Mutational analysis of an antibody Fv designed against a hemerythrin-like domain-containing protein

The target was a hemerythrin-like domain-containing protein, modelled with the sequence: MTLSVPQCAPALAPDLQLGHPEVDTIHAEYVQLLDLTDSATDEAFVAALDTWIAHTEQHFAQEESWMEATNFGPRHCHTGHHRHVLEVAGLVRAKIVDEGRFDLGRRLVSEAREWFTHHVATMDSMMVNHLREHGIAHAA

The starting Fv, with its heavy and light chains each numbered sequentially, was: VH: QITLKESGPTLVKPTQTLTLTCTVSGFLVSDYAVHWIRQPPGKALEWLGVIDFGDGTDYNAAFMSRLTITKDNSKNQVVLTMNNMDPVDTATYYCARHQLFSLLFDYWGQGTLVTVSS VL: DIQMTQSPSSLSASVGDRVTITCKASQDIDDLVAWYQQKPGKAPKLLIYDATLRYTGVPDRFSGSGYGTDFTFTISSLQPEDIATYFCQQTLTISATFGQGTKLEIK

Co-folded model of the target and the binder:
Amino acid sequence: MTLSVPQCAPALAPDLQLGHPEVDTIHAEYVQLLDLTDSATDEAFVAALDTWIAHTEQHFAQEESWMEATNFGPRHCHTGHHRHVLEVAGLVRAKIVDEGRFDLGRRLVSEAREWFTHHVATMDSMMVNHLREHGIAHAA
Amino acid sequence: QITLKESGPTLVKPTQTLTLTCTVSGFLVSDYAVHWIRQPPGKALEWLGVIDFGDGTDYNAAFMSRLTITKDNSKNQVVLTMNNMDPVDTATYYCARHQLFSLLFDYWGQGTLVTVSS
Amino acid sequence: DIQMTQSPSSLSASVGDRVTITCKASQDIDDLVAWYQQKPGKAPKLLIYDATLRYTGVPDRFSGSGYGTDFTFTISSLQPEDIATYFCQQTLTISATFGQGTKLEIK
Repeated sequence: MTLSVPQCAPALAPDLQLGHPEVDTIHAEYVQLLDLTDSATDEAFVAALDTWIAHTEQHFAQEESWMEATNFGPRHCHTGHHRHVLEVAGLVRAKIVDEGRFDLGRRLVSEAREWFTHHVATMDSMMVNHLREHGIAHAA
Repeated sequence: QITLKESGPTLVKPTQTLTLTCTVSGFLVSDYAVHWIRQPPGKALEWLGVIDFGDGTDYNAAFMSRLTITKDNSKNQVVLTMNNMDPVDTATYYCARHQLFSLLFDYWGQGTLVTVSS
Repeated sequence: DIQMTQSPSSLSASVGDRVTITCKASQDIDDLVAWYQQKPGKAPKLLIYDATLRYTGVPDRFSGSGYGTDFTFTISSLQPEDIATYFCQQTLTISATFGQGTKLEIK
């Protein structure tokens, strides 16, 4: 019986990689959870969305902790983005649960993917470069 | 095709209440935040307020005592009500939307000029 | 409120010229700025968002740059149809604020 090679989390697309192992891992998990939510049936959608929300909350909290510890200049604006994303996700979740708006939930997933691509290329890239200059966890 | 169209009176007397309707096609007002923004002649754009897809509202503090924004999902309309109009409120009034996460206005109505005079 | 201070207030240039307009935010807004074109009697039209990204169908002569508080909008080679007023907007908060505009004229 041939055992399958243990599968790592799907690799983040090269153009989304920032060269910081912890950040790149969290971002790969973010994409994976969005993909799972996107492919979920309506019956499984809210549970998948909740997993993505919980992961995103932890992801944003970690980034905010790093930014605060290094006195990253744009951290308040960065934190504002994070709060906005989570507020919108909460509102959409409520409309799915209360009104059956799975169509709105699926639009959320699509927009979260587009938002993520830009966020990584701009804000997270600048944050990662700052963390490296200040000796916080990074690729060796 | 996405469109927004403002409609309502073009002339209002001082102290009267203005009611403008934004009629939307190509998307549902239950799915997007819709804003009201005005532009006095020759002046900068001025944000008035928003109703989001969760029916939450927020208003510019300078106008909040006079503004109400509501929506009618069955007619796909957003309604601005502005009390106690004054000649300084003469402006072109626009409705506009943004996406779920982005706070930029990707689609605007053509605007309607409202003149406030006796 | 986040204030957007735009300069110059008016600008006259020749066809083919490079045109540069600036906006300064009263606080750090990352790259959360949009640029609009408004022709007389018309609604604003979105050109640039997130400081550098062109909206769909916008010609590549329009570009933007900046991060933090200082933002620049550029038309690389001015065309006759570019006569308009150009506005910046901060997109950080739901209560949008706009620059006062730059009226662009062709010599």

All structures and binding outcomes described here were computed predictions, not measurements.

In step 1, after heavy Y32->Q, the Fv was predicted to bind more loosely. This CDR-H1 tyrosine had lain against target R107 and hydrogen-bonded to it. Glutamine can form hydrogen bonds but offers arginine no aromatic face, which may explain the loss, although the variant could not be placed reliably.

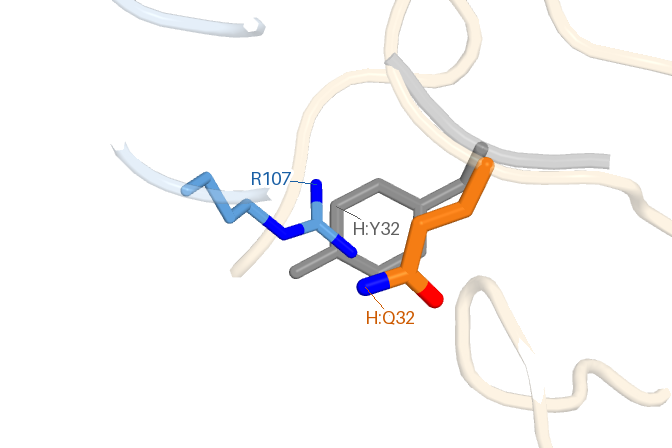
Heavy Y32->Q beside target R107, with the old side chain in gray, the new one in orange and the target in blue. Each close-up shows one of several predicted models, with close polar atoms joined by dashes; the discussion ignores those that don't recur across predictions.

In step 2, heavy F53->W with light L92->Y was detrimental to predicted binding. Heavy F53, in CDR-H2, had rested on target V88, L91, V92 and L104, with a backbone hydrogen bond to K95, while light L92, in CDR-L3, touched target C77. Either larger ring may have crowded its site, but the new contacts were uncertain.

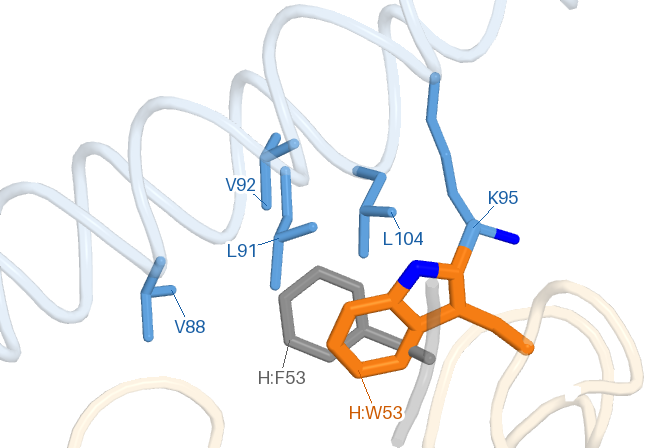
Heavy F53->W with target V88, L91, V92, K95 and L104.

Step 3 paired heavy F53->W with light D50->Y, and modelled binding was weaker than for the parent sequence. Light D50, in CDR-L2, had contacted and hydrogen-bonded to target H118. The variant gave no dependable structure. A second loss involving tryptophan suggested that heavy position 53 had limited room, though that mutation was never tested alone.

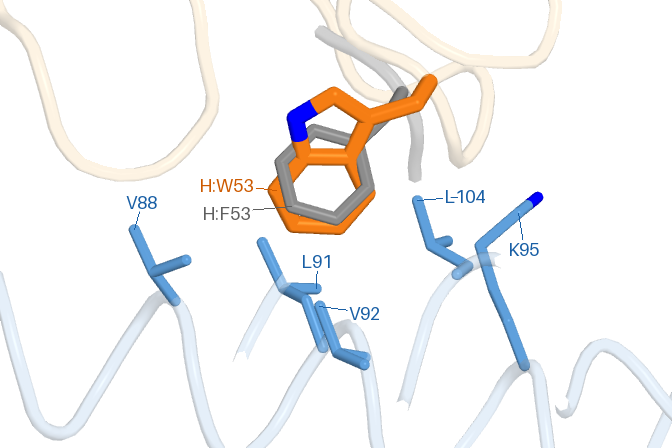
Heavy F53->W, overlaid on the parent pose, near target V88, L91, V92, K95 and L104.

Step 4, heavy F101->N, greatly impaired predicted binding. This CDR-H3 phenylalanine had sat among target V85, V88, L108, E111, A112 and W115, a mostly nonpolar surface formed by helices. A small, polar asparagine would probably cover it poorly, and no clear binding mode emerged.

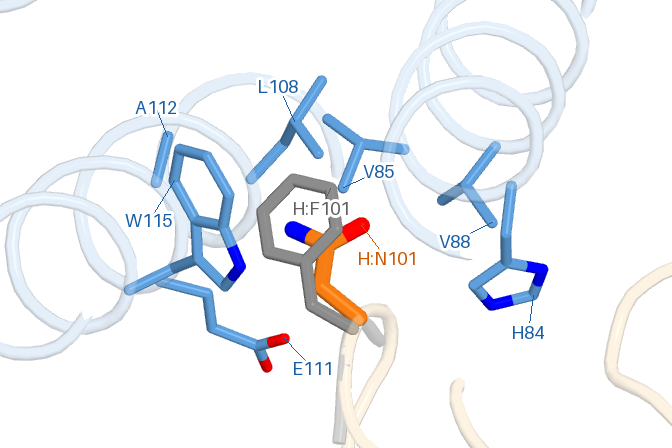
Heavy F101->N among target H84, V85, V88, L108, E111, A112 and W115.

In step 5, after heavy D31->E and heavy Q99->R, the Fv was expected to bind far more loosely. Heavy D31, in CDR-H1, had formed a salt bridge with target R101 and a backbone hydrogen bond to R107, close to the like charge of target D103. Heavy Q99, in CDR-H3, had touched target E111. Glutamate retained the charge and arginine might have complemented E111, so the old contacts did not readily explain the result, and the new ones were unresolved.

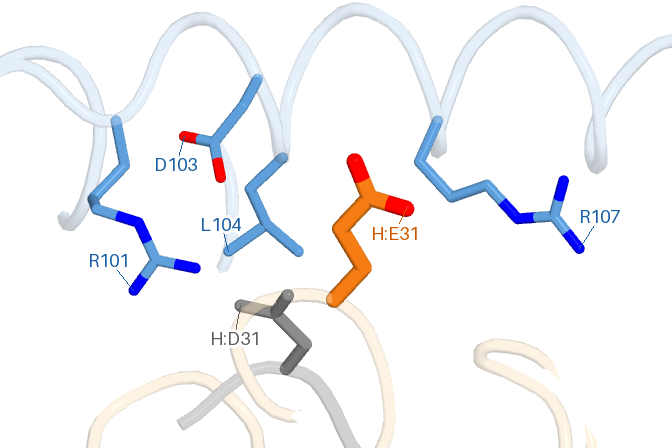
Heavy D31->E with target R101, D103, L104 and R107.

In step 6, heavy L100->D was highly detrimental to computed binding. The CDR-H3 leucine had nestled against target V88, R107, L108 and E111. The variant's position was uncertain, but aspartate would plausibly bury a charge beside nonpolar side chains and the acidic E111.

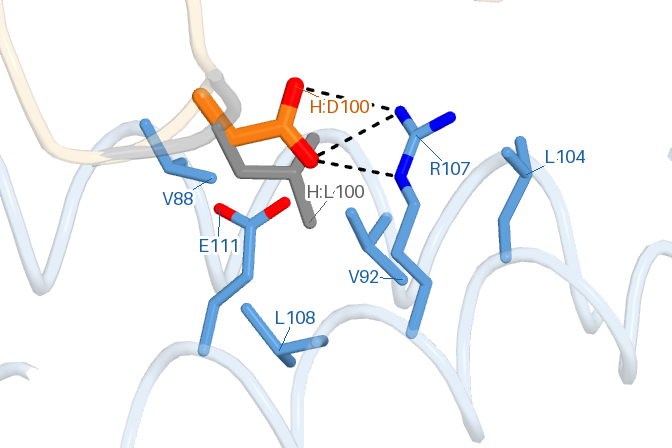
Heavy L100->D with target V88, V92, L104, R107, L108 and E111.

Step 7, heavy D52->Y, gave far weaker predicted binding than the parent sequence. This CDR-H2 aspartate had only grazed target L91, so its contacts did not account for the loss. A bulky ring may have clashed or reshaped the loop, but there was no reliable complex in which to check this.

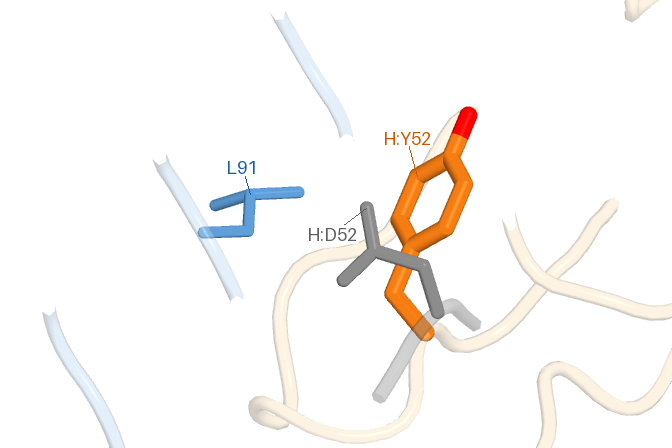
Heavy D52->Y, overlaid on the parent pose, near target L91.

Step 8 combined heavy F101->Y and heavy L103->H, which severely impaired modelled binding. Tyrosine added a hydroxyl to the ring that had faced target V85, V88 and L108, while histidine replaced a CDR-H3 leucine that scarcely reached target H84. Added polarity may have been costly, but the two effects were inseparable and the new arrangement was unclear.

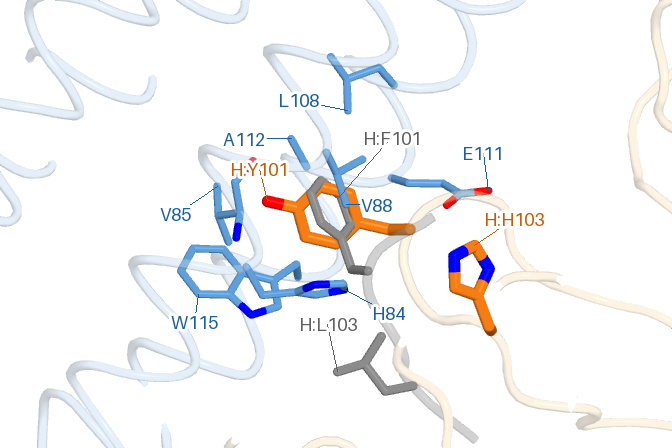
Heavy F101->Y and L103->H with target H84, V85, V88, L108, E111, A112 and W115.

In step 9, after heavy F101->R, the Fv was predicted to bind much more loosely. Although target E111 offered a possible charge partner, the rest of the phenylalanine's site was largely hydrophobic and presumably ill suited to a long, charged side chain. No trustworthy pose was obtained.

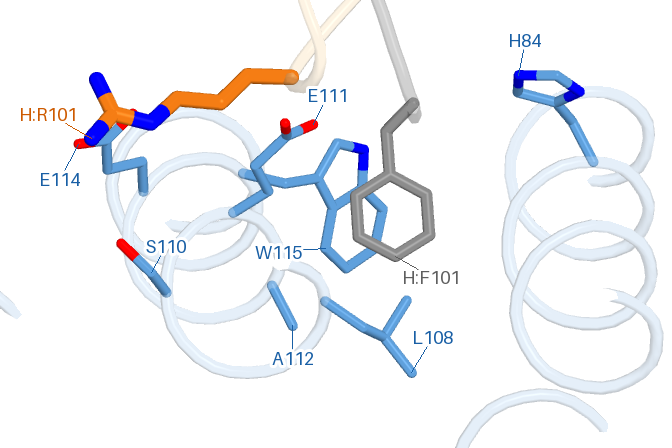
Heavy F101->R, overlaid on the parent pose, with target H84, L108, S110, E111, A112, E114 and W115.

In step 10, heavy F101->D was strongly detrimental to predicted binding. Its contacts could not be assigned, but aspartate probably gave up the packing against target V85, V88, L108 and W115 while bringing a like charge toward E111.

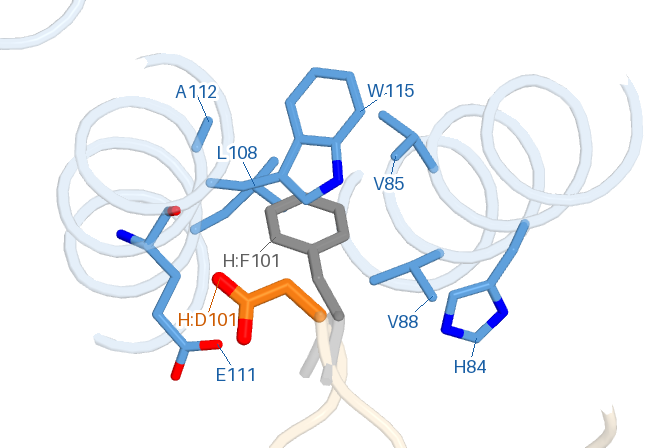
Heavy F101->D, overlaid on the parent pose, with target H84, V85, V88, L108, E111, A112 and W115.

Step 11 combined heavy L103->F and light D30->M, and computed binding was far stronger than for the parent sequence. Where leucine had only brushed target H84, heavy F103 lay against both H81 and H84. In CDR-L1, light D30 had contacted target M123, whereas methionine spread across T122, M123 and M126. Both mutations plausibly improved packing, one with a ring against histidines and the other with a flexible nonpolar chain against methionines, but neither could be credited alone.

Elsewhere, the backbone hydrogen bond to target H84 passed from heavy F101 to heavy L100. Light L92 gained a backbone hydrogen bond to target H81 and light D31 gained packing against target H118, while light D28 and L32 lost their packing against target P74 and H81, respectively. Both mutations were carried into the new parent sequence.

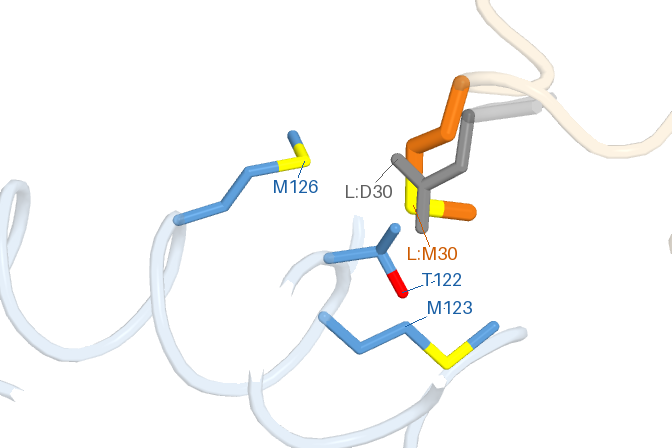
Light D30->M with target T122, M123 and M126, the earlier Fv being overlaid on the new pose.

Step 12, light D28->M, left predicted binding about the same. The CDR-L1 aspartate had been in marginal contact with target M126, and methionine settled against it. This contact may have been too peripheral to matter, and the mutation was not kept.

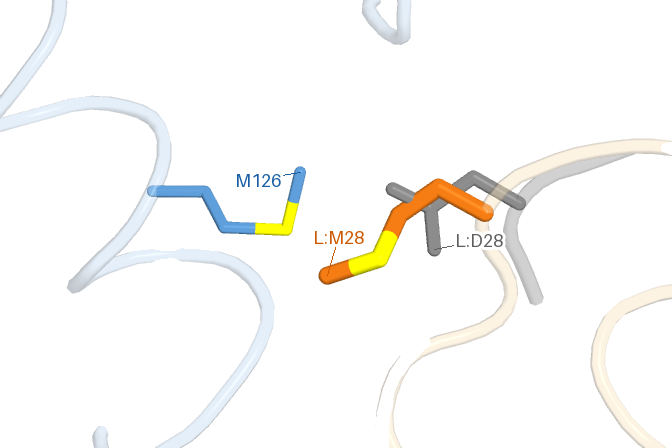
Light D28->M beside target M126.

In step 13, after heavy D31->G and light D31->F, the Fv was expected to bind more loosely. Glycine kept the backbone hydrogen bond to target R107 but lost the salt bridge to target R101. In CDR-L1, phenylalanine exchanged a hydrogen bond and packing with target H118 for packing against T122 and M123. Neighbouring contacts also shifted, with light M30 leaving target T122 and M126 and reaching C77. The new packing apparently did not repay these losses, though either mutation could have been responsible.

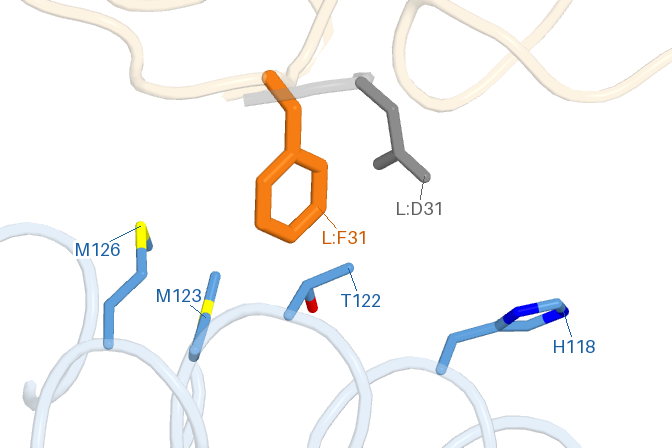
Light D31->F with target H118, T122, M123 and M126.

In step 14, heavy Y32->W with heavy F103->E was highly detrimental to modelled binding. Tyrosine had rested against target R107, and phenylalanine against target H81 and H84. The larger indole may have fitted poorly, or glutamate may have forfeited the ring packing; the complex was too uncertain to tell.

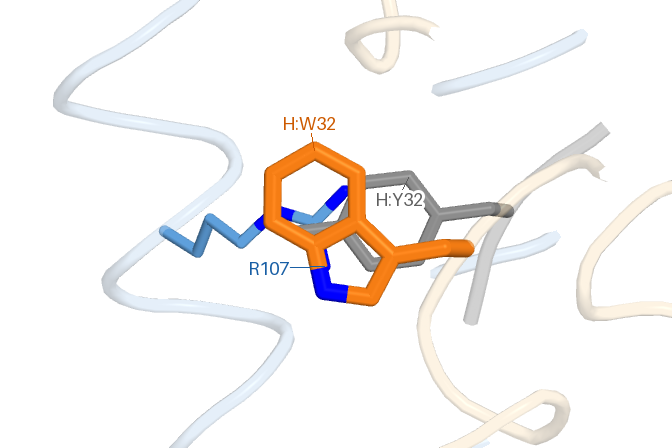
Heavy Y32->W beside target R107.

Step 15, heavy F101->L, gave stronger predicted binding than the parent sequence. Leucine retained the contacts with target V85, V88, L108, E111, A112 and W115 and added a backbone hydrogen bond to E111, while heavy L100 gained contact with target L104. Unlike the earlier replacements here, leucine was wholly nonpolar, and its smaller size may have let the loop seat more closely. The mutation was carried forward.

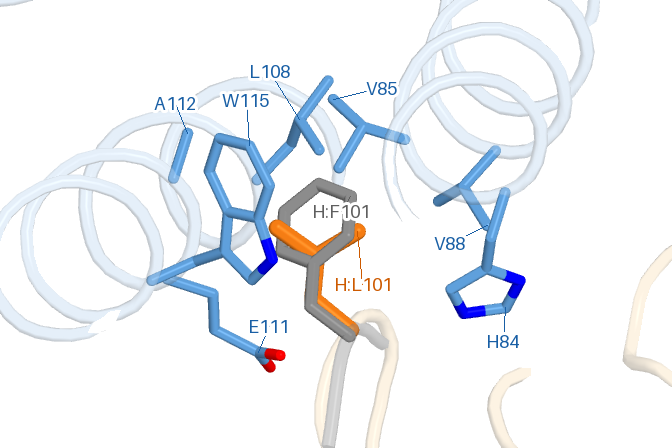
Heavy F101->L among target H84, V85, V88, L108, E111, A112 and W115.

Step 16, heavy F53->L, improved predicted binding. Phenylalanine had touched target V88, L91, V92 and K95, whereas leucine kept only L91 and K95, so its own contacts did not explain the gain. A smaller side chain may have eased crowding, consistent with the losses in both variants bearing tryptophan here. The mutation was retained.

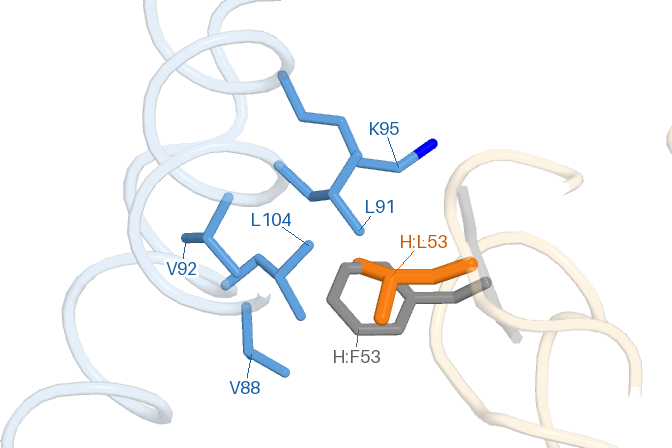
Heavy F53->L with target V88, L91, V92, K95 and L104.

The best design carried heavy F53->L, F101->L and L103->F together with light D30->M. It had a confidently modelled interface and was predicted to bind far better than the starting Fv. Its sequence was: VH: QITLKESGPTLVKPTQTLTLTCTVSGFLVSDYAVHWIRQPPGKALEWLGVIDLGDGTDYNAAFMSRLTITKDNSKNQVVLTMNNMDPVDTATYYCARHQLLSFLFDYWGQGTLVTVSS VL: DIQMTQSPSSLSASVGDRVTITCKASQDIMDLVAWYQQKPGKAPKLLIYDATLRYTGVPDRFSGSGYGTDFTFTISSLQPEDIATYFCQQTLTISATFGQGTKLEIK

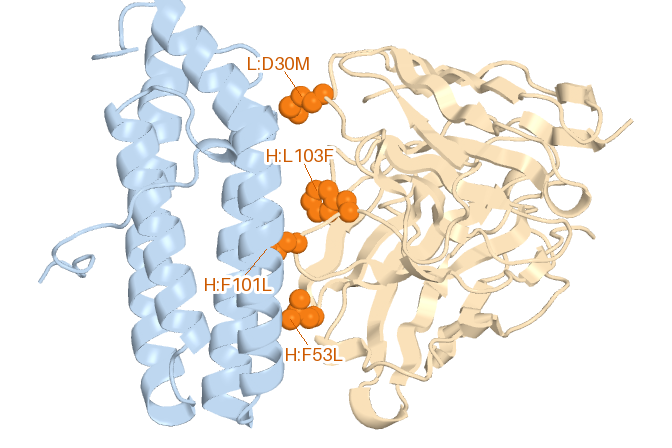
The final complex, with the target in pale blue, the Fv in pale orange and the side chains that differ from the start as orange spheres.

Overall, the predictions favored a nonpolar core, with leucines at heavy 100 and 101 covering the target helices around V88, L108 and W115, and a compact hydrophobic residue at heavy 53 beside target L91. They also favored, as a pair, an aromatic ring at heavy 103 against target H84 and methionine at light 30 against target T122, M123 and M126. Around this core, the preferred designs kept polar contacts from heavy D31 to target R101, heavy Y32 to target R107 and light D31 to target H118. The predictions argued against aspartate at heavy 100, polar or charged residues at heavy 101, glutamine at heavy 32 and tyrosine at heavy 52. On the weaker evidence of paired mutations, they also disfavored extra bulk at heavy 53 and polar or charged residues at heavy 103.